Q: The target is a bacterial virulence factor domain-containing protein.

Target sequence: MSEYQIMRWREIPSMVIARKGETTIKVMLESRFQEAIDEAAMRLGAIDADAYTSGWNRDPWVEADDSPDVLASRITQELEEDLSVEKLEALLNNIGEK

Starting antibody Fv, heavy (HC) and light (LC) chains each numbered sequentially: VH: EVQLVESGGGLVQPGGSLRLSCAASGFLLLRYSIHWVRQAPGKGLEWVASIFPLKGTTSYADSVKGRFTISADTSKNTAYLQMNSLRAEDTAVYYCARLDIFYDGDDIFSVGFLYWGQGTLVTVSS VL: DIQMTQSPSSLSASVGDRVTITCRASQSIDDYLAWYQQKPGKAPKLLIYSASILQSGVPSRFSGSRSGTDFTLTISSLQPEDFATYYCQQDDDGYPITFGQGTKVEIK

Folding the sequences together gives this model.
Amino acid sequence: MSEYQIMRWREIPSMVIARKGETTIKVMLESRFQEAIDEAAMRLGAIDADAYTSGWNRDPWVEADDSPDVLASRITQELEEDLSVEKLEALLNNIGEK
Amino acid sequence: EVQLVESGGGLVQPGGSLRLSCAASGFLLLRYSIHWVRQAPGKGLEWVASIFPLKGTTSYADSVKGRFTISADTSKNTAYLQMNSLRAEDTAVYYCARLDIFYDGDDIFSVGFLYWGQGTLVTVSS
Amino acid sequence: DIQMTQSPSSLSASVGDRVTITCRASQSIDDYLAWYQQKPGKAPKLLIYSASILQSGVPSRFSGSRSGTDFTLTISSLQPEDFATYYCQQDDDGYPITFGQGTKVEIK
């Protein structure tokens, strides 16, 4: 069984990590997600090292049948499709209001 | 839009000093590794120095060690290269470049130098 | 420090030619190698990272490969816009970044 985990800054996904045994595959989401994380950090004033680093969190591991490389690619694609440009902007707007 | 703008280049005599600035916009400089890469007229690329503010780490090429200091002011989203004891062979266009990396406190993953400034010319001549 | 030996230093080629540029690392650098294109008066542009991964927006005629410490950039069918200078660059963890000396690709 492979398993995967989504790594986020606050609510914004950044990377999918997939593993099986000793094999680990890491796939970065498209640059617009990294840009959204930068924007979120700026809006929240989390712009010093401690404040920025405290924003990272990892979802629980999820079991799946695919090989790690297939799994990482599939989950990454699903996240990118689910979080359209419009949805990501809405997510950013809500972060600033909390 | 991601942008890097170098400034501070000019003409200086051997033994002199100069300070270069790299103003970043469209991204949080803290999150990335910022590098200086130089290119002498008609020559190849030479890496000079790097700073990764999140880890608090700096690194230097042997050719500049002890003479150059890289620093960052994350509140101004700006990196700096202080160049002392300048020599004729330091004459080059100096580029500021962003190394695209991901760092969560434990692991680093890097892609490469995706974004570069337009460069600033430093001429060291008698 | 890790030395990158790039060859040839220059070459002349015609549109449509297959072009091959090589870099050899002085020690193992795993896949931590990138290729850049630079045109006169411009900053370098990332083509390939991790030895073989094509950067987004780069034409598929560019490819990269590795055999041990030997790395190859291939342009399968040279186009007019590909006349430029190409550099390899290593970023092995724990070592200063180094570039190859460059390969100038000129029109024949």
């Amino acid at each position: 069984m492979s398993e995967y985990q989504i790594m986020r800054w606050r609510e914004i996904p950044s990377m999918v990590i997939a593993r099986k045994g000793e094999t680990t595959i890491k796939v970065m989401l498209e640059s617009r997600f990294q840009e959204a994380i930068d924007e979120a950090a700026m809006r929240l004033g989390a712009i010093d090292a401690d404040a920025y680093t405290s924003g990272w969190n990892r979802d629980p591991w999820v079991e799946a049948d695919d090989s790690p490389d297939v799994l990482a690619s599939r989950i990454t694609q699903e996240l990118e499709e689910d979080l359209s440009v419009e949805k990501l902007e809405a997510l950013l707007n809500n972060i600033g209001e909390k | 839009e991601v942008q890097l703008v170098e400034s501070g280049g000019g003409l200086v005599q051997p033994g002199g000093s100069l300070r270069l600035s790299c103003a970043a916009s469209g991204f949080l400089l803290l999150r990335y590794s910022i590098h200086w890469v130089r290119q002498a007229p008609g020559k190849g690329l030479e890496w000079v120095a790097s700073i990764f503010p999140l880890k608090g780490t700096t690194s230097y090429a042997d050719s500049v060690k002890g003479r150059f200091t890289i620093s960052a002011d994350t509140s101004k989203n700006t990196a700096y290269l202080q160049m002392n004891s300048l020599r004729a062979e330091d004459t080059a266009v100096y580029y500021c470049a962003r190394l695209d990396i991901f760092y969560d406190g434990d692991d680093i993953f890097s892609v490469g130098f995706l974004y570069w400034g337009q460069g600033t010319l430093v001429t060291v001549s008698s | 420090d890790i030395q990158m030996t790039q060859s040839p230093s220059s070459l002349s080629a015609s549109v449509g030619d297959r072009v091959t540029i090589t870099c050899r690392a002085s020690q193992s650098i795993d896949d931590y190698l990138a290729w850049y294109q630079q045109k006169p008066g411009k900053a370098p542009k990332l083509l390939i990272y991790s030895a073989s991964i094509l950067q987004s927006g780069v034409p598929s005629r560019f490819s990269g490969s590795r055999s041990g410490t030997d790395f190859t950039l291939t342009i399968s069918s040279l186009q007019p816009e590909d006349f430029a200078t190409y550099y390899c660059q290593q970023d092995d963890d724990g070592y200063p970044i180094t570039f190859g000396q460059g390969t100038k690709v000129e029109i024949k």

All structures and effects on binding here are computed predictions, untested by experiment. What does HC Ile101 to Val do?

A: The modelled interface improves, and this mutant becomes the current lead. Neither side chain holds a steady target contact from this CDR-H3 position, but nearby HC Phe102 now touches target Gln34 and HC Asp107 forms a salt bridge with target Arg58. HC Leu30 also reaches target Ile47. Removing a methyl group may help the loop settle.

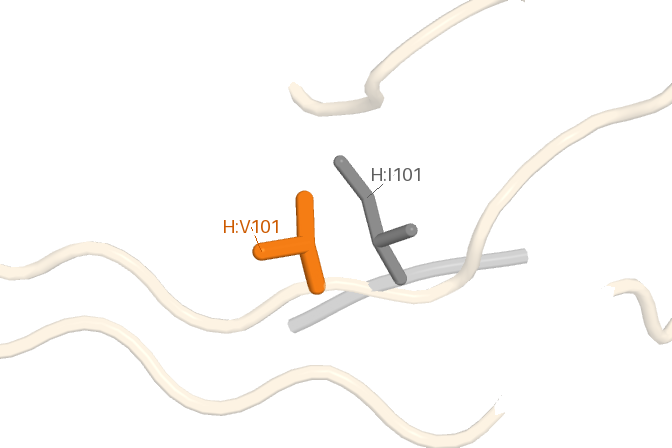
HC Ile101 to Val, with no target residue near enough to draw; close-ups show old side chains in gray, new ones in orange and target residues in blue. Here and below, any dashes link polar atoms that lie close in one sampled model; some don't hold up in repeat predictions, and the text doesn't count them.

Q: What about HC Arg31 to Leu, in CDR-H1?

A: The modelled interface deteriorates sharply, leaving no reliable placement for the antibody. The arginine hydrogen-bonds to target Gln34 and Tyr52, lies against Ile37 and Tyr52, and forms a salt bridge with Asp38. Leucine cannot supply those polar bonds, on which the current lead seems to depend.

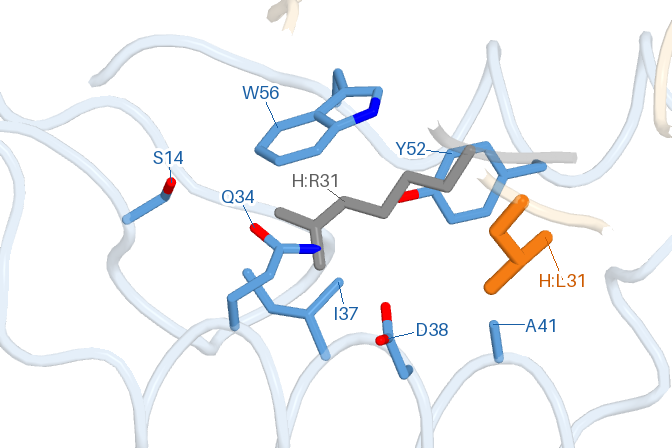
HC Arg31 to Leu, with target Gln34, Ile37, Asp38 and Tyr52.

Q: Suppose HC Gly26 to Arg, HC Tyr115 to Trp, LC Tyr49 to Phe and LC Ser56 to Thr come together?

A: There is a large deterioration in the modelled interface, and the binding geometry becomes uncertain. In the current lead, HC Gly26, HC Tyr115 and LC Ser56 only graze the target. LC Tyr49, a framework residue, hydrogen-bonds to the backbone of target Met28, and phenylalanine lacks its hydroxyl. That is a plausible cost, but no single change can be blamed.

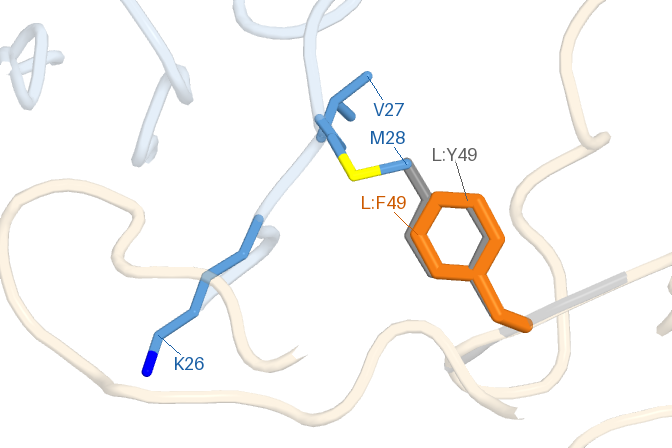
LC Tyr49 to Phe, with target Lys26, Val27 and Met28.

Q: How does HC Asp107 to Ser fare?

A: The modelled interface deteriorates. Neutral serine gives up the salt bridge to target Arg58 and finds no lasting replacement. HC Tyr103 and Asp104 also lose their contacts with target Trp56, suggesting that the charge pair helps hold this stretch of CDR-H3 in place.

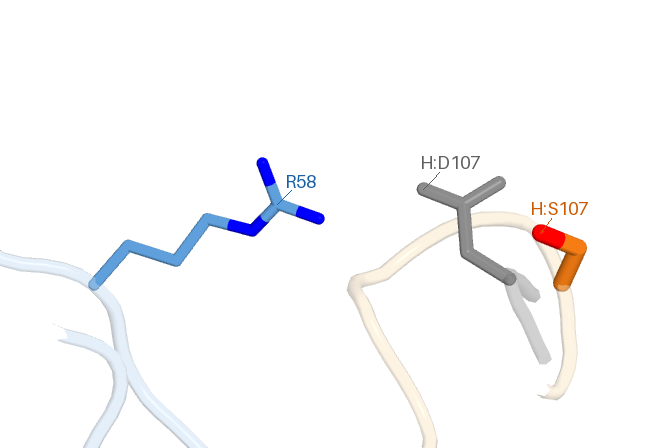
HC Asp107 to Ser, with target Arg58.

Q: And HC Tyr103 to Phe?

A: This makes the modelled interface deteriorate. A backbone hydrogen bond between the tyrosine and target Trp56 gives way to a phenylalanine contact with target Thr53. HC Asp104 leaves target Trp56, and HC Asp107 loses its bridge to target Arg58. Although only a hydroxyl is removed, the loop appears to sit differently.

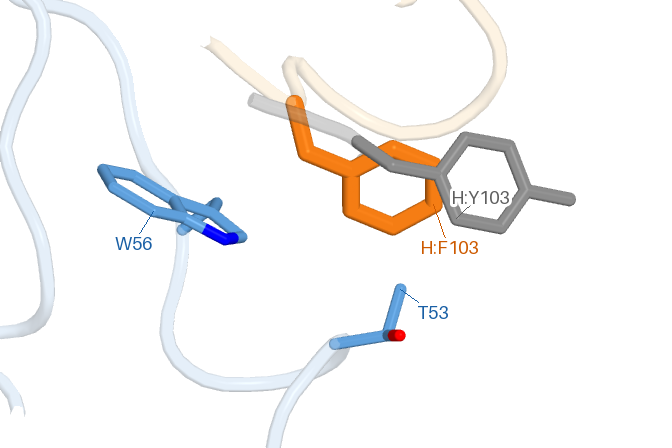
HC Tyr103 to Phe, with target Thr53 and Trp56.

Q: What happens with LC Gln55 to Leu, in CDR-L2?

A: The modelled interface holds about level, so the current lead stays. Both residues merely brush target Met28, probably too lightly for added hydrophobicity to matter. HC Arg31 loses its hydrogen bonds to target Gln34, without an evident overall cost.

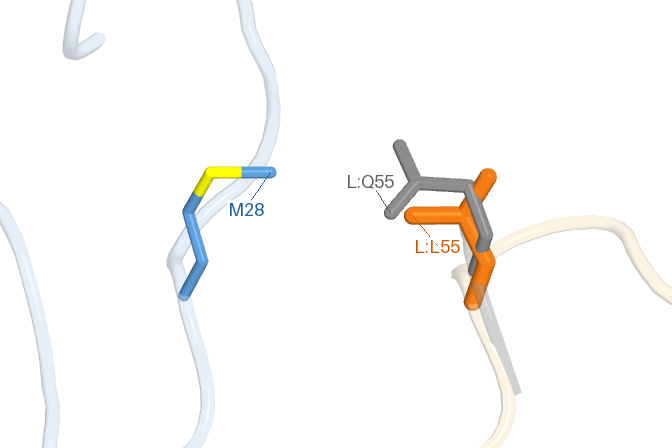
LC Gln55 to Leu, with target Met28.

Q: What comes of LC Tyr49 to Leu?

A: The modelled interface deteriorates. Shorter and nonpolar, leucine loses the hydrogen bond to the backbone of target Met28 and makes no steady contact. CDR-H1 gains some packing, but HC Phe102 leaves target Gln34, and HC Tyr103 and Asp104 leave target Trp56. The tyrosine may therefore help position the whole antibody.

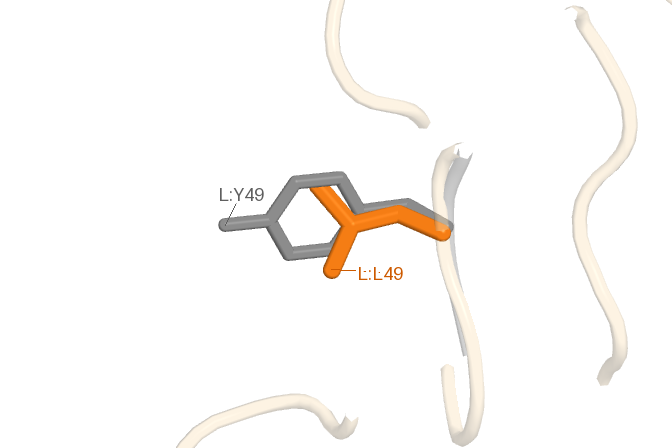
LC Tyr49 to Leu, with no target residue near enough to draw.

Q: How about combining HC Arg31 to Leu, Gly105 to Tyr, Val111 to Leu and Tyr115 to Ser?

A: The modelled interface deteriorates severely, with no trustworthy arrangement of the complex. In the current lead, HC Val111 rests on target Met28, while HC Gly105 skims target Thr53 and HC Tyr115 skims target Ser31 and Glu35. Since HC Arg31 to Leu is this damaging alone, the mutant says little about the other changes.

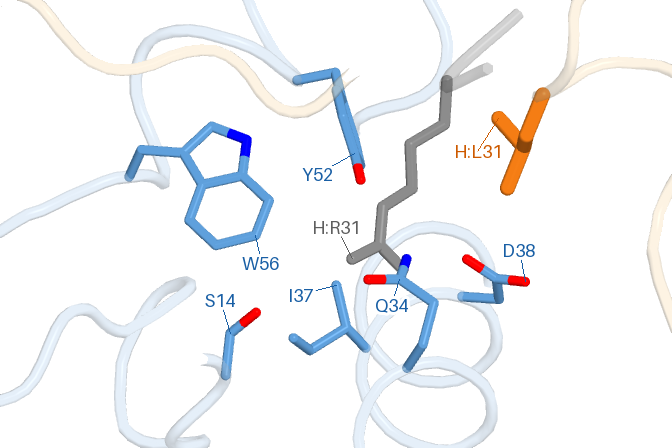
HC Arg31 to Leu, with target Gln34, Ile37, Asp38 and Tyr52.

Q: What does HC Leu28 to Glu do?

A: It causes a steep deterioration of the modelled interface, and the antibody has no dependable position. This CDR-H1 leucine nestles against target Met42 and Ile47. Glutamate would put a charge on that hydrophobic patch, close to the like charge of target Asp38, which probably explains the result.

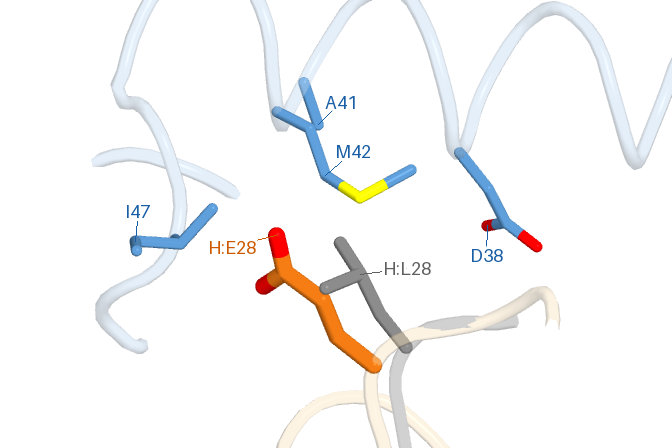
HC Leu28 to Glu, with target Asp38, Ala41, Met42 and Ile47.

Q: And HC Phe102 to Trp?

A: The modelled interface deteriorates. Phenylalanine fits among target Met15, Met28, Gln34 and Trp56, whereas tryptophan keeps only Met28. The antibody shifts, rearranging its CDR-H1 contacts and pulling HC Leu28 off target Met42. The larger ring seems too bulky for this largely hydrophobic site.

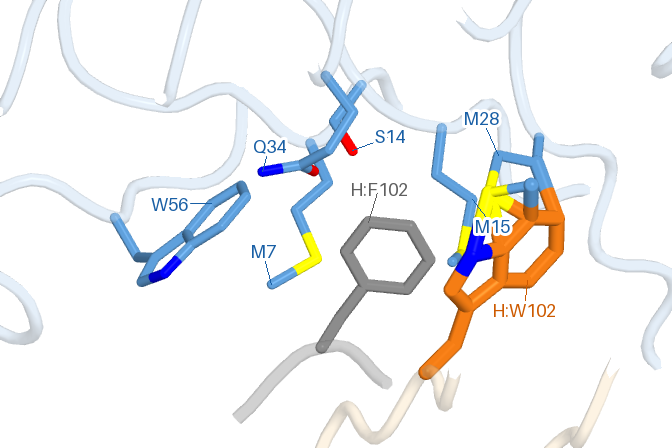
HC Phe102 to Trp, with target Met15, Met28, Gln34 and Trp56.

Q: What is the effect of HC Leu114 to Ile?

A: A deterioration of the modelled interface. This CDR-H3 leucine has only a glancing contact with target Met28, and isoleucine has no steady one. HC Leu28 also loses target Met42. Branching nearer the backbone might disturb the loop's base, but the contacts do not clearly explain the outcome.

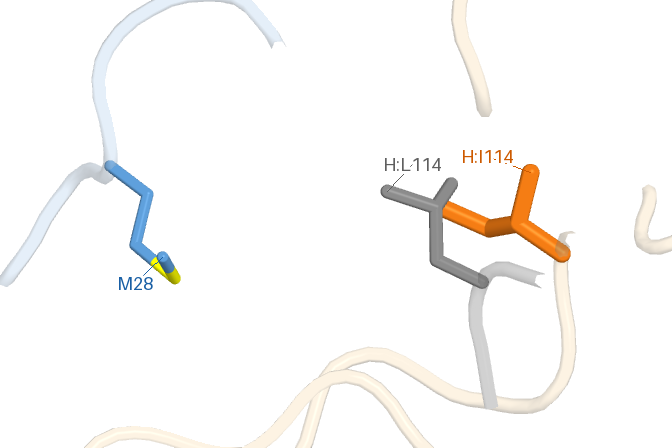
HC Leu114 to Ile, with target Met28.

Q: How does HC Leu30 to Tyr turn out?

A: The modelled interface deteriorates greatly, and no convincing complex emerges. The leucine lies against Ile47 and Asp48 in a target loop. A broad, rigid ring may be hard to accommodate there, though without a reliable structure that remains a guess.

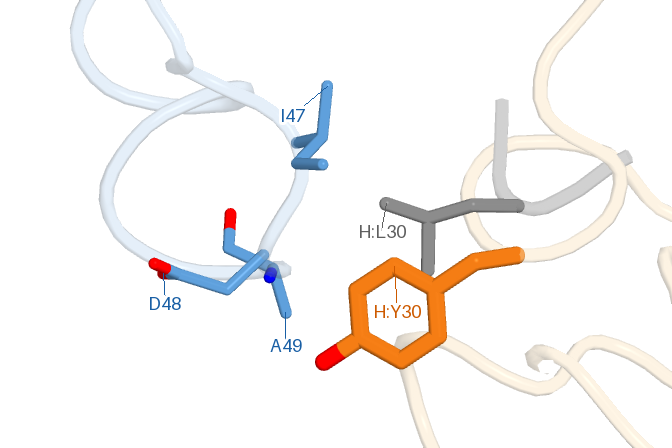
HC Leu30 to Tyr, with target Ile47, Asp48 and Ala49.

Q: What about LC Tyr49 to Gly?

A: Here the modelled interface deteriorates drastically, leaving the antibody's placement unresolved. Glycine removes the side chain that bonds to the backbone of target Met28. Leucine costs less at this position, which suggests that bulk matters as well as the hydrogen bond.

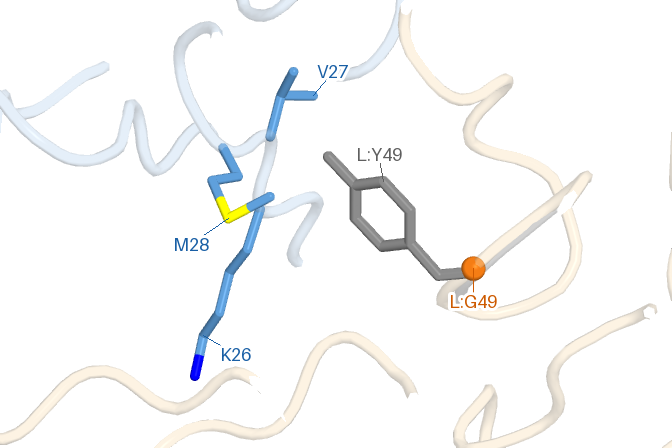
LC Tyr49 to Gly, with target Lys26, Val27 and Met28.

Q: And HC Val111 to Leu by itself?

A: The modelled interface deteriorates heavily, with no credible docking. Valine sits against target Met28, and leucine is just as nonpolar but reaches farther. The likely inference is that this part of CDR-H3 has little room to spare.

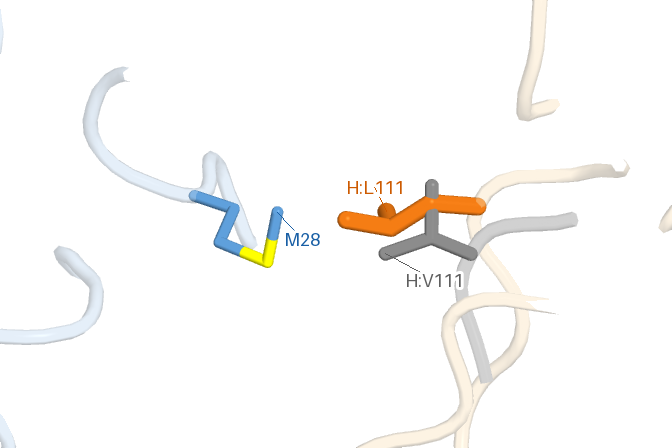
HC Val111 to Leu, with target Met28.

Q: What follows from HC Arg31 to Leu, HC Tyr103 to Phe, HC Ser110 to Thr and LC Ile53 to Ser?

A: A major deterioration of the modelled interface, with the binding mode left in doubt. The first two changes are each unfavorable alone. HC Ser110 has no steady target contact to lose, while LC Ile53 leans on target Val27. The effects of changing those two cannot be separated out.

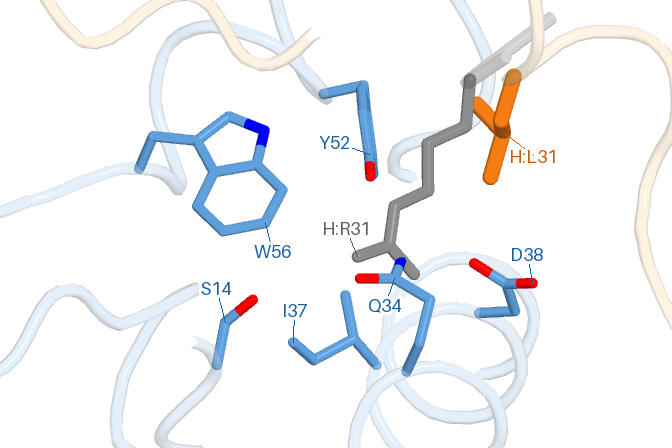
HC Arg31 to Leu, with target Gln34, Ile37, Asp38 and Tyr52.

Q: What about HC Leu28 to Pro, Leu30 to Tyr, Asp100 to Glu and Phe109 to Gly together?

A: The modelled interface deteriorates profoundly and yields no reliable structure. Both CDR-H1 leucines that touch target Ile47 are replaced, and glycine removes the ring lying on target Met15 and Lys26. HC Asp100 only grazes target Met28. HC Leu30 to Tyr could account for the outcome alone, so the other costs are unknown.

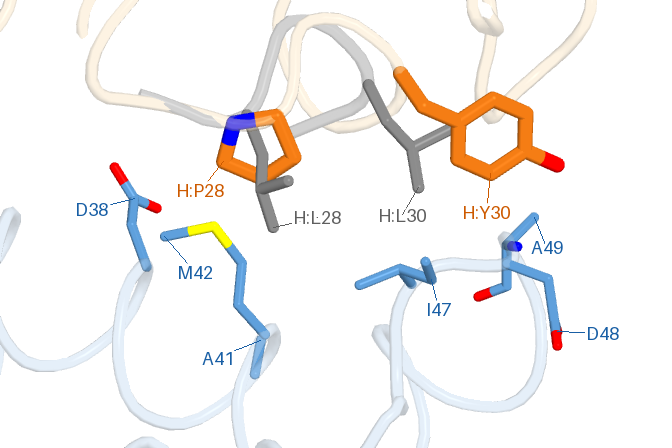
HC Leu28 to Pro and Leu30 to Tyr, with target Asp38, Met42, Ile47 and Asp48.

Q: How do HC Arg31 to Leu, HC Leu99 to Ser, HC Asp100 to Asn and LC Ile53 to Ser fare together?

A: The modelled interface improves greatly, and this mutant becomes the current lead, carrying all four changes. HC Leu31 rests against target Asp38 and Tyr52, while neighboring HC Tyr32 takes over hydrogen bonding to target Gln34. LC Ser53 trades packing against target Val27 for a hydrogen bond to the backbone of target Lys26. HC Leu54 gains target Asp48 as HC Leu30 loses it. Neither HC Ser99 nor Asn100 steadily touches the target.

No change can take sole credit. HC Arg31 to Leu is very unfavorable alone, and also in the earlier combination containing LC Ser53, so its effect evidently depends on context. The changes at HC 99 and 100 may help indirectly by reshaping CDR-H3.

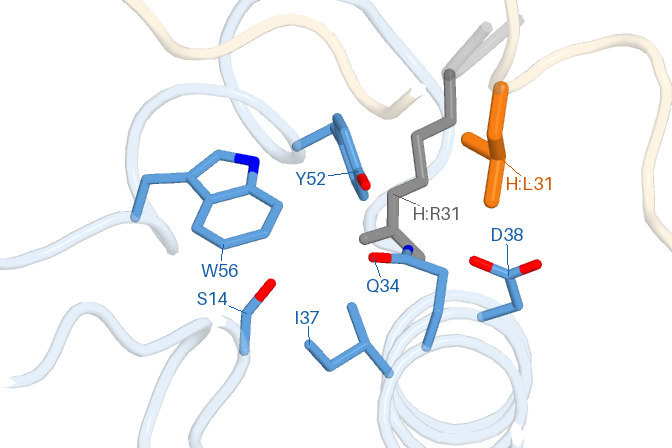
HC Arg31 to Leu, with target Gln34, Ile37, Asp38 and Tyr52.

Q: What does HC Leu30 to Arg do?

A: The modelled interface improves, making this the current lead. Arginine keeps the packing against target Ile47 and adds a hydrogen bond to its backbone, although HC Leu31 loses touch with target Asp38. Unlike the tyrosine tried in the earlier background, arginine is slender and flexible, which may let it lie along the target loop while offering a polar tip.

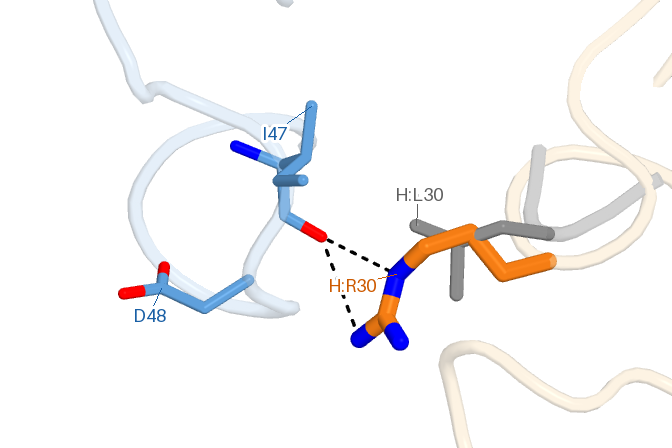
HC Leu30 to Arg, with target Ile47 and Asp48.

Q: Which design comes out best overall?

A: That last mutant, whose modelled interface is confidently placed and greatly improved over the start. It carries HC Arg30, Leu31, Ser99, Asn100 and Val101, plus LC Ser53.

Final sequence: VH: EVQLVESGGGLVQPGGSLRLSCAASGFLLRLYSIHWVRQAPGKGLEWVASIFPLKGTTSYADSVKGRFTISADTSKNTAYLQMNSLRAEDTAVYYCARSNVFYDGDDIFSVGFLYWGQGTLVTVSS VL: DIQMTQSPSSLSASVGDRVTITCRASQSIDDYLAWYQQKPGKAPKLLIYSASSLQSGVPSRFSGSRSGTDFTLTISSLQPEDFATYYCQQDDDGYPITFGQGTKVEIK

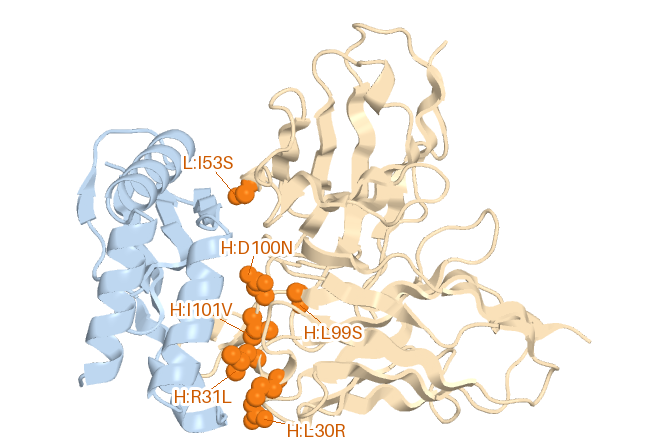
The whole final complex, with the target pale blue, the antibody pale orange and side chains that differ from the start as orange spheres.

Q: What does this target want from a binder?

A: The predictions favor closely fitted nonpolar side chains on its methionine-rich strands: HC Phe102 against target Met7, Met15, Met28 and Trp56, HC Phe109 against target Met7, Met15 and Lys26, and compact HC Val111 against target Met28. Beside them, they favor tyrosine at HC 103 and acidic residues at HC 104 and 107, near target Arg58.

Along the target's helices and adjoining loop, the preferred arrangement has hydrophobic HC Leu28 on Met42, flexible HC Arg30 at Ile47, HC Leu31 and Leu54 on Tyr52, and HC Tyr32 bonding to Gln34 and Asp38. LC Tyr49 and Ser53 hydrogen-bond to the backbone of target Met28 and Lys26, and LC Asp31 pairs with that lysine's charge.

The predictions argue against enlarging HC 102 or 111, placing an acid at HC 28, tyrosine at HC 30 or isoleucine at HC 114, and shrinking LC Tyr49. They favor leucine at HC 31 only together with its accompanying changes.